Side-chain swaps in a minibinder against an ankyrin repeat protein

A helical binder at this site had to solve a problem of mixed chemistry. Much of the surface was made of loops, with aromatic and aliphatic side chains lying beside charged groups and exposed backbone. Covering the greasy parts risked taking water away from polar atoms that would then need new partners.

The target was an ankyrin repeat domain-containing protein from Alteromonadaceae, possibly a single domain of it: MKPLNYYGSSIKATPLHYCETYDEAIQYLEQGWRGDELCKGISPYLHCCNDIQILEECLKRGAKTSNDFLQTSALHSHSKLSFIKILVSYGADVNYVNWNGSTPLHKANNLGVIKFLVSKGANPNILNNDGLLPGDDYPSGIKWEKMKNYLAHIRNLKKHET

The starting design was an 81-residue minibinder: MSPRMRRAMMEIFDGFLDLAPGARSDDEVRAAAQQLFDIIVDASQVSLEESERRLRRLARNFGFLDEAFVRSAVRRIEEAN

Structure prediction before any mutation:
């Protein structure tokens, strides 16, 4: 069976994904591009943007931080704390559950992001579709051990609450 | 995501979309696209070997994707890192 309508409405390229400079991106935003449109049915620009000033400009103009068709959010695809902080300040859901059952905590790759997400109410007890808690599949190494220990500590504190 | 990896992503998805008419349904294409995007997002944070392993699993799970697609995607990720 051929795909019915996914490609026709979703496969159009957006110019933002191809911008190389801040000035190019701002001109497209001024023309009405938002940064939350699907490009070729795969990803909003907001989820793969590398410039924090452009990211915030999209958010100021009302770009959505999640895409329910793809079942994902910008918090799942950004790893730098500065990007995460701005996304949350514009209302990104720190407990958004993506297509694989994973939350932003599952995707976090540094302790600063973990601590920030937890401080904003991220739930470390959500199992993803593979049955894993945040931190369960970390690689070996001192960085990852500290992150896993922090998550275990936070989970233990929650167990002792009534 | 770096500009180089974003360009690689767009090229990988061009190849994906060329194969998508062979999918069984729009839901299958969406599920494959979700997983492909997640693989590419993680590509700068895991080894190339791990990215290739994930791409091969994707192709095993979604029969409209073939070996040529996997090899092309791996090459583009390698060049973008």
């Amino acid at each position: 069976m051929k795909p019915l309508n996914y490609y026709g409405s979703s496969i159009k390229a957006t110019p933002l994904h191809y911008c190389e400079t801040y000035d190019e991106a701002i001109q497209y935003l001024e023309q009405g591009w938002r940064g939350d449109e699907l490009c070729k049915g795969i990803s909003p620009y907001l989820h793969c943007c590398n410039d924090i000033q452009i990211l915030e400009e999209c958010l100021k103009r009302g770009a959505k931080t999640s895409n329910d068709f793809l079942q994902t959010s910008a918090l799942h695809s950004h790893s730098k704390l500065s990007f995460i902080k701005i996304l949350v300040s514009y209302g990104a859901d720190v407990n958004y559950v993506n297509w694989n059952g994973s939350t932003p905590l599952h995707k976090a790759n540094n302790l600063g992001v973990i601590k920030f997400l937890v401080s904003k109410g991220a739930n470390p007890n959500i199992l993803n579709n593979d049955g894993l808690l945040p931190g369960d599949d970390y690689p070996s190494g001192i960085k990852w051990e500290k992150m896993k220990n922090y998550l275990a500590h936070i989970r233990n504190l929650k167990k002792h609450e009534t | 995501m770096s500009p180089r990896m974003r360009r690689a992503m767009m090229e990988i998805f061009d190849g994906f979309l060329d194969l998508a008419p062979g999918a069984r349904s729009d839901d299958e294409v969406r599920a494959a696209a979700q997983q492909l995007f997640d693989i590419i997002v993680d590509a700068s944070q895991v080894s190339l070997e791990e990215s290739e392993r994930r791409l091969r699993r994707l192709a095993r799970n979604f029969g409209f994707l073939d070996e040529a697609f996997v090899r092309s995607a791996v090459r583009r990720i390698e060049e973008a890192n």

Every structure and every effect on binding described here was computed, and none was measured in an experiment.

In the starting model, the binder's first helix lay along target His17, Tyr18, Lys40, Ile42 and Cys48, while its second crossed target Phe69, Leu70, Ser77 and Trp99. Each mutant was compared with the parent sequence, meaning the best design up to that point.

1. With p.Arg24Tyr, p.Arg30Met and p.Gln34Ile, predicted engagement with the target faded sharply. In the parent, binder Arg30 and Gln34 had hydrogen-bonded to the backbone of target Phe69 and Leu70, respectively, while loop residue Arg24 had no lasting contact. Methionine and isoleucine side chains cannot replace such bonds, which may have left the target loop without polar partners. The mutant could not be placed reliably on the target, however, so this remained an inference.

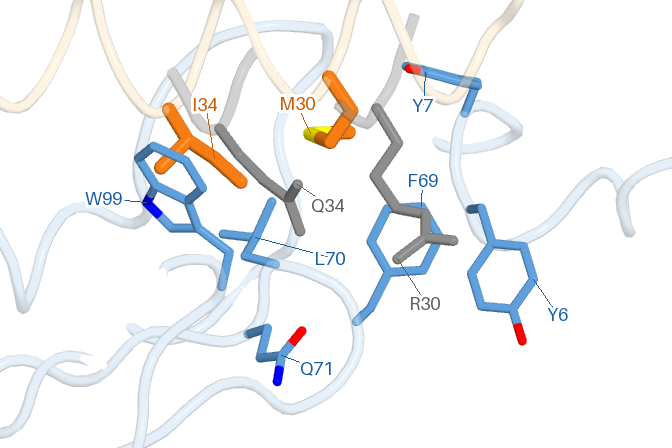
Binder swaps p.Gln34Ile and p.Arg30Met near target Phe69, Leu70 and Trp99, with old side chains in gray, new ones in orange and target residues in blue. Here and below, any dashes link polar atoms that lie close in one sampled model; the text counts only contacts that most of the models share.

2. Combining p.Met1Ser with p.Arg24Met made predicted binding much weaker, and no dependable binding pose emerged. Binder Met1 had rested against target Cys48, a nonpolar contact that a short, polar serine would struggle to keep. Because binder Arg24 had made no steady contact, Met1 was the more obvious suspect, although the two swaps were not separated.

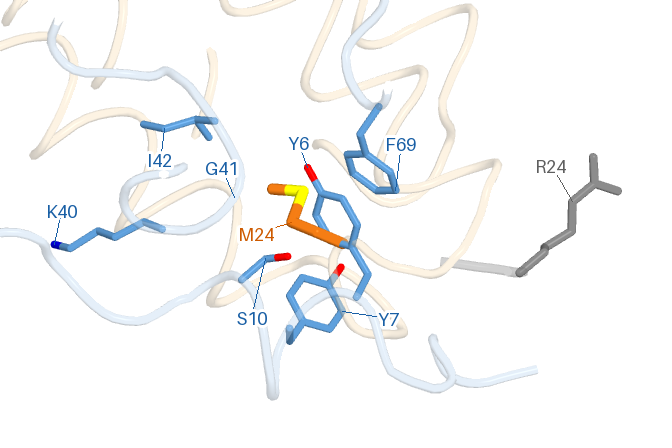
Binder p.Arg24Met, laid onto the parent's pose, with target Tyr6, Tyr7, Lys40 and Phe69.

3. The mutant carrying p.Phe13Met and p.Asp26Gly performed worse than the parent in the prediction. Binder Met13 still packed against target Ile42, as the phenylalanine had. Binder Asp26, in the second helix, had touched target Leu4 and hydrogen-bonded to the backbone of target Asn5, whereas glycine only grazed target Tyr6. Binder Arg6 also lost its bond to the backbone of target Cys19. These losses, perhaps with glycine's tendency to loosen helices, seemed to outweigh a new contact between binder Ala33 and target Tyr7.

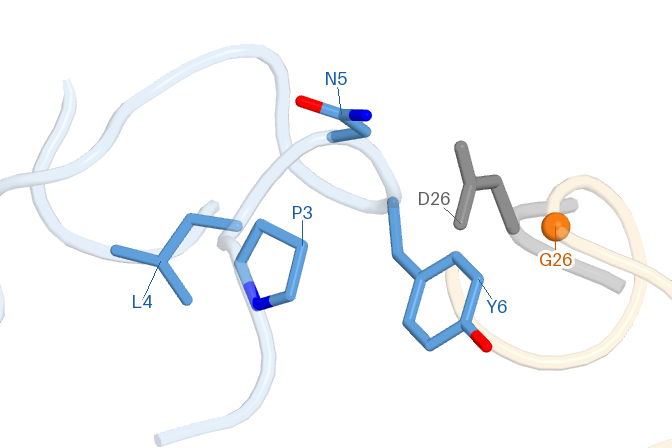
Binder p.Asp26Gly beside target Leu4, Asn5 and Tyr6.

4. After p.Met1Arg, p.Asp14Arg and p.Gln35Glu, engagement with the target was expected to fall steeply. Binder Asp14, on the first helix, had formed a salt bridge with target Lys40, so arginine plausibly turned attraction into repulsion. The other swaps put charges where binder Met1 had met target Cys48 and binder Gln35 had met target Trp99. With the mutant's position uncertain, none of these explanations could be singled out.

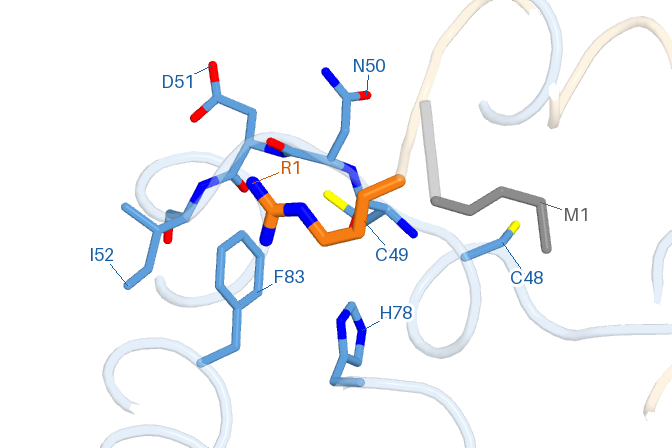
Binder p.Met1Arg, superimposed on the parent's pose, near target Cys48, Cys49 and Asn50.

5. On this prediction, p.Met10Pro with p.Asp42Asn left binding far weaker, and the complex had no well-defined arrangement. Binder Met10 had reached from the first helix to target His17, Tyr18, Cys39 and Ile42. Proline lacks both that reach and the backbone NH needed to continue a helix. On the second helix, asparagine removed the charge through which binder Asp42 had paired with target Lys107. Either change could have been costly.

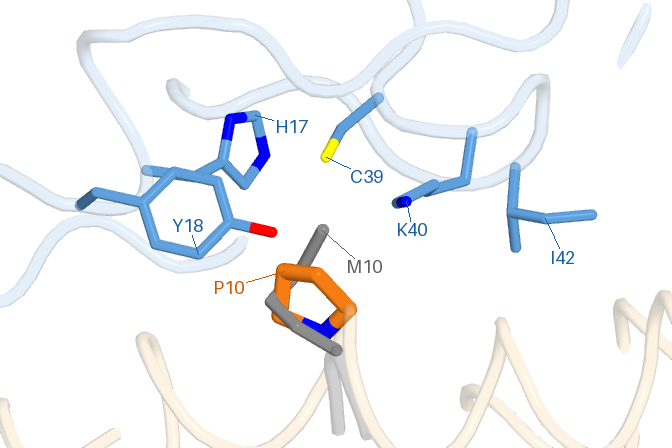
Binder p.Met10Pro among target His17, Tyr18, Cys39 and Ile42.

6. The p.Met1Ser and p.Gln34Tyr form was predicted to do far worse than the parent, with no trustworthy placement on the target. Binder Gln34 had fitted against target Leu70 and Trp99 while bonding to the Leu70 backbone, a geometry that a rigid tyrosine ring might not reproduce. Yet the swap at binder Met1, the partner of target Cys48, was shared with mutant 2, so the result said little about tyrosine itself.

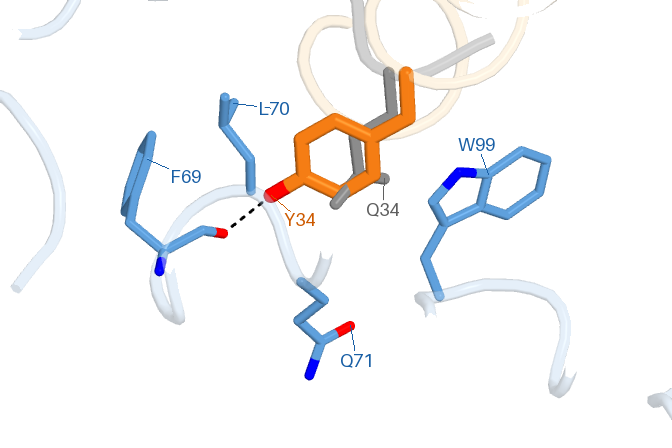
Binder p.Gln34Tyr beside target Phe69, Leu70 and Trp99.

7. With p.Leu17Thr, p.Ala23Ile and p.Gln45Tyr, modelled engagement declined. Binder Leu17 had packed against target Tyr7, Ile11 and Lys40, but the shorter threonine held no steady contact. Binder Tyr45 leaned on target Asn109 where glutamine had hydrogen-bonded to it, and loop position 23 stayed unengaged. The salt bridge from binder Asp14 to target Lys40 disappeared too, as did binder Met10's contact with target Cys39. New packing on target Gly41 apparently did not make up for the looser hold around Lys40.

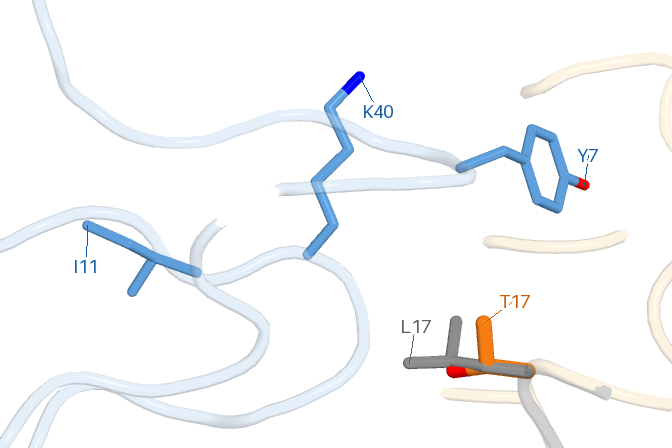
Binder p.Leu17Thr with target Tyr7, Ile11 and Lys40.

8. Together, p.Met1Ser, p.Ser25Leu and p.Asp26Ile made computed binding much weaker and left the pose unresolved. Isoleucine could not supply the side-chain hydrogen bond that binder Asp26 had made to the backbone of target Asn5, while binder Ser25 had no regular partner to lose. Every mutant containing p.Met1Ser had lost its pose, which cast suspicion on removing the methionine from target Cys48, though other swaps always accompanied it.

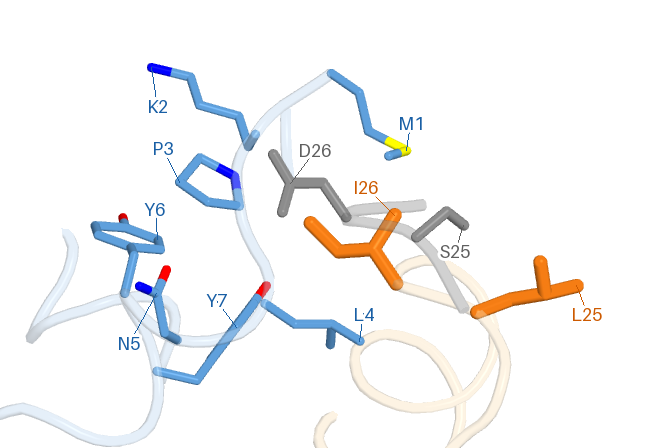
Binder p.Asp26Ile and p.Ser25Leu near target Leu4, Asn5, Tyr6 and Tyr7.

9. The mutant with p.Arg7Tyr, p.Phe13Val and p.Leu17Gln outperformed the parent in the prediction. All three swaps lay on the first helix. Binder Arg7 had only brushed target Glu20, but tyrosine hydrogen-bonded to it and packed on target Tyr18. Binder Val13 kept phenylalanine's contact with target Ile42 and added target Lys40. Binder Gln17 gave up leucine's packing on target Tyr7 and Ile11 but bonded to the Lys40 backbone, probably having the length and polarity that threonine could not combine. Binder Leu36 and Phe37 now reached target Ile42, perhaps because the smaller valine left room, although binder Met10 lost that contact and binder Arg6 lost its bond to the target Cys48 backbone. No swap earned the credit alone, and all three passed into the new parent sequence.

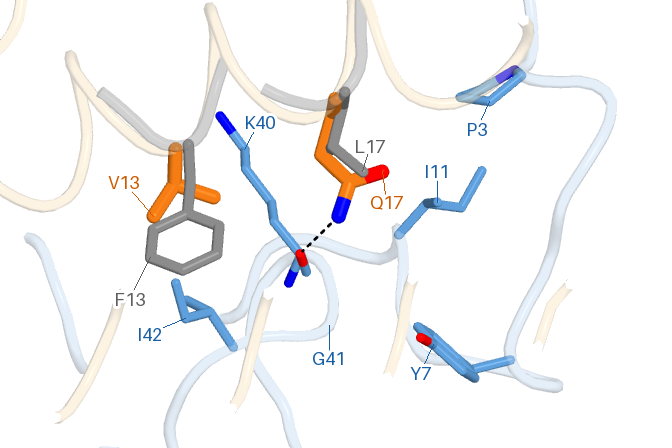
Binder p.Leu17Gln and p.Phe13Val with target Tyr7, Ile11, Lys40 and Ile42.

10. Adding p.Val29Tyr and p.Asp38Ser intensified predicted engagement. On the second helix, binder Val29 had touched only target Tyr7, whereas tyrosine spanned target Tyr7 and Phe69, a plausible use of a broad ring between aromatic neighbors. Binder Ser38 kept aspartate's contact with target Trp99 without holding a charge against the ring. Binder Arg30 gained a bond to the backbone of target Asp68, and binder Phe16 and Ala33 settled onto target Ile42. Some packing was lost, including binder Leu36 on target Ile42 and binder Phe37 on target Ser77. Both swaps were carried into the parent sequence, their separate contributions unknown.

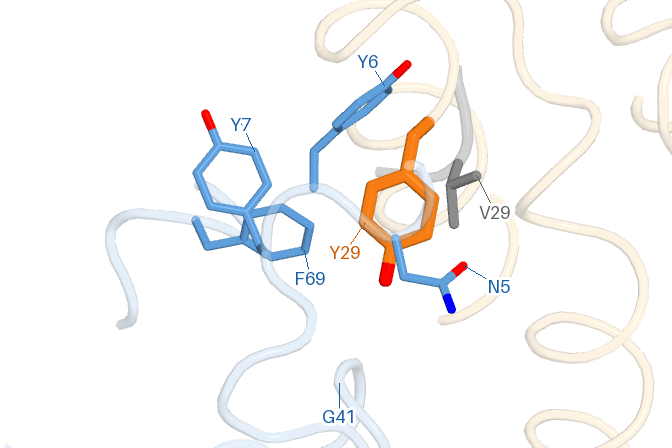
Binder p.Val29Tyr near target Tyr6, Tyr7 and Phe69.

11. By the calculation, p.Met10Phe, p.Gln17Val and p.Ala33Leu weakened binding greatly, leaving no reliable pose. Binder Met10 had fitted against target His17, Tyr18 and Cys39, and binder Ala33 against target Ile42 and Phe69. A stiffer ring at the first position or extra bulk at the second might have crowded the interface. Valine also removed the amide with which binder Gln17 had bonded to the backbone of target Lys40.

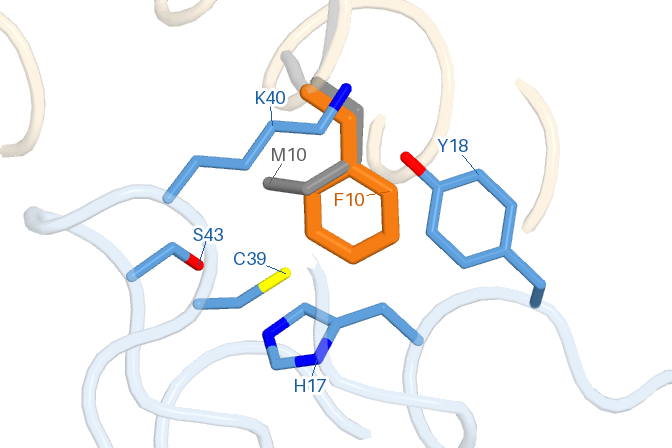
Binder p.Met10Phe, overlaid on the parent's pose, with target His17, Tyr18 and Cys39.

12. The p.Gln17Phe, p.Gln45Glu and p.Ser72Phe form fell far behind the parent in the prediction. Binder Phe17 found no stable partner, forfeiting glutamine's packing on target Ile11 and its bond to the target Lys40 backbone. Binder Val13 and Asp14 stopped packing on Lys40, and binder Met10 left target Cys39. Binder Glu45 kept the hydrogen bond to target Asn109 and added one to target Ser79, while binder position 72, on the fourth helix, remained out of contact. Disruption around target Lys40 was the likeliest cause of the decline.

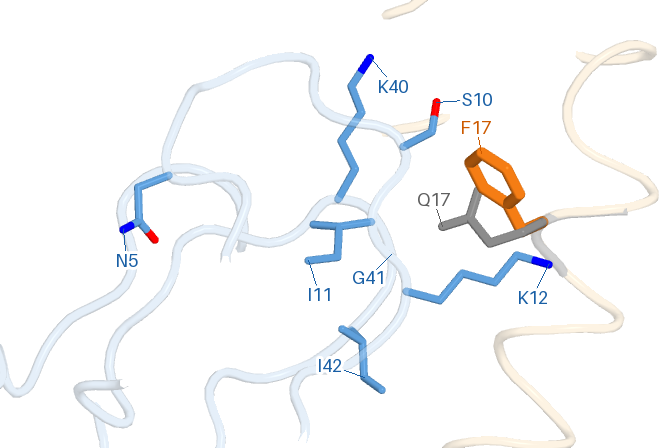
Binder p.Gln17Phe near target Ile11, Lys12 and Lys40.

13. With p.Met1Ile, p.Asp14Leu and p.Val41Ala, expected engagement dropped sharply, and the binder's position became uncertain. Leucine could not preserve binder Asp14's salt bridge with target Lys40, and alanine offered less surface to target Ser77 than binder Val41 had. Isoleucine kept binder position 1 nonpolar, but its branched shape might not have met target Cys48 as methionine did. The effects could not be disentangled.

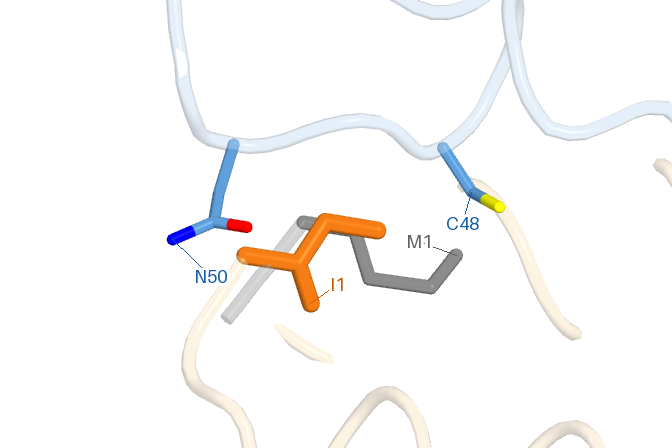
Binder p.Met1Ile, placed on the parent's pose, beside target Cys48 and Asn50.

14. Pairing p.Gln17Phe with p.Phe37Tyr made modelled binding much weaker. This time binder Phe17 packed on target Lys40, but it still lacked glutamine's backbone bond. Binder Phe37 had nestled among target Ile42, Ser43, Pro44, His47 and Leu70. Tyrosine gained a hydrogen bond to target Ser77 and contact with target Thr72 but left Pro44 and His47, suggesting that the hydroxyl shifted the ring. Binder Met10 again lost target Cys39, and binder Arg30 lost its bond to target Asp68. Since mutant 12 also carried p.Gln17Phe, tyrosine's own cost remained unclear.

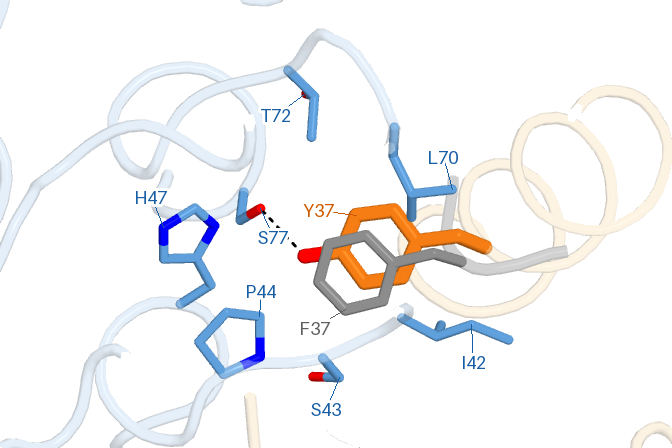
Binder p.Phe37Tyr among target Ile42, Pro44, His47, Leu70, Thr72 and Ser77.

15. Against the target, the p.Gln34Arg and p.Val41Glu form was computed to perform far worse than the parent. Binder Gln34 had bonded to the backbone of both target Phe69 and Leu70. Arginine kept the packing on target Leu70 and Trp99 but bonded only to Phe69, and nearby binder Arg30 lost its bonds to the target Asp68 and Phe69 backbone. Binder Glu41 added a hydrogen bond to target Ser77, on which valine had simply packed. That gain seemingly could not offset the weakened backbone network, and placing a charge there may have carried its own cost.

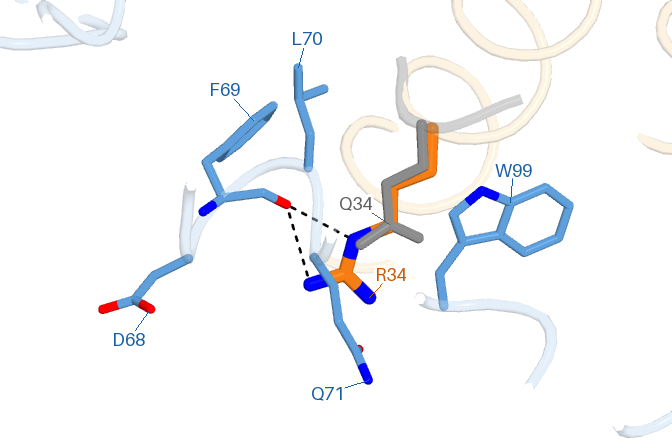
Binder p.Gln34Arg beside target Asp68, Phe69, Leu70 and Trp99.

The best design overall was mutant 10, which carried p.Arg7Tyr, p.Phe13Val, p.Leu17Gln, p.Val29Tyr and p.Asp38Ser. It had a confidently modelled interface and was predicted to bind better than the starting design.

Its sequence was: MSPRMRYAMMEIVDGFQDLAPGARSDDEYRAAAQQLFSIIVDASQVSLEESERRLRRLARNFGFLDEAFVRSAVRRIEEAN

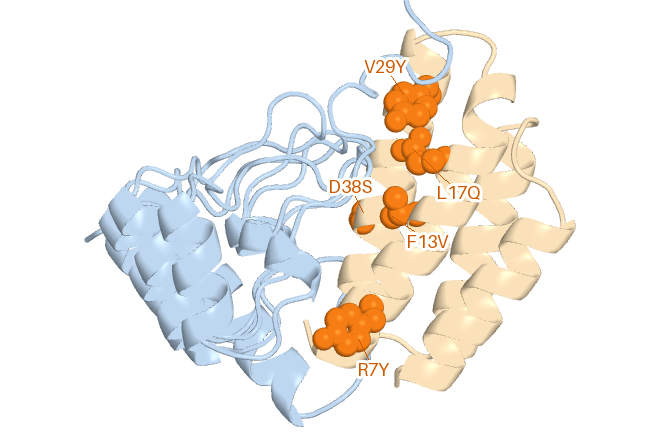
The whole final complex, with the target in pale blue, the binder in pale orange and the side chains that differ from the start as orange spheres.

Since swaps always came in groups, the preferences at individual positions remained inferences. On the binder's first helix, the predictions favored an acid at position 14 for target Lys40, glutamine at 17 for that lysine's backbone, and tyrosine at 7 for target Glu20. Nonpolar packing came from flexible binder Met10 on target His17, Tyr18 and Cys39, and from binder Val13 and Phe16 on target Ile42. Binder Met1 stayed on target Cys48, and binder Arg6, never swapped, bonded to target His17, Cys19 and Asn50.

On the second helix, the predictions favored binder Arg30 and Gln34 as hydrogen-bonding partners for the target backbone from Asp68 to Leu70. They also favored aromatic rings at binder positions 29 and 37, a small residue at 33, serine at 38 against target Trp99, valine at 41 against target Ser77, and an acid at 42 for target Lys107. They argued against replacing binder Met1, putting proline or a ring at 10, removing the negative charge at 14, placing short or aromatic side chains at 17, and giving up bonds to the target's loop backbone for extra bulk or a new bond elsewhere.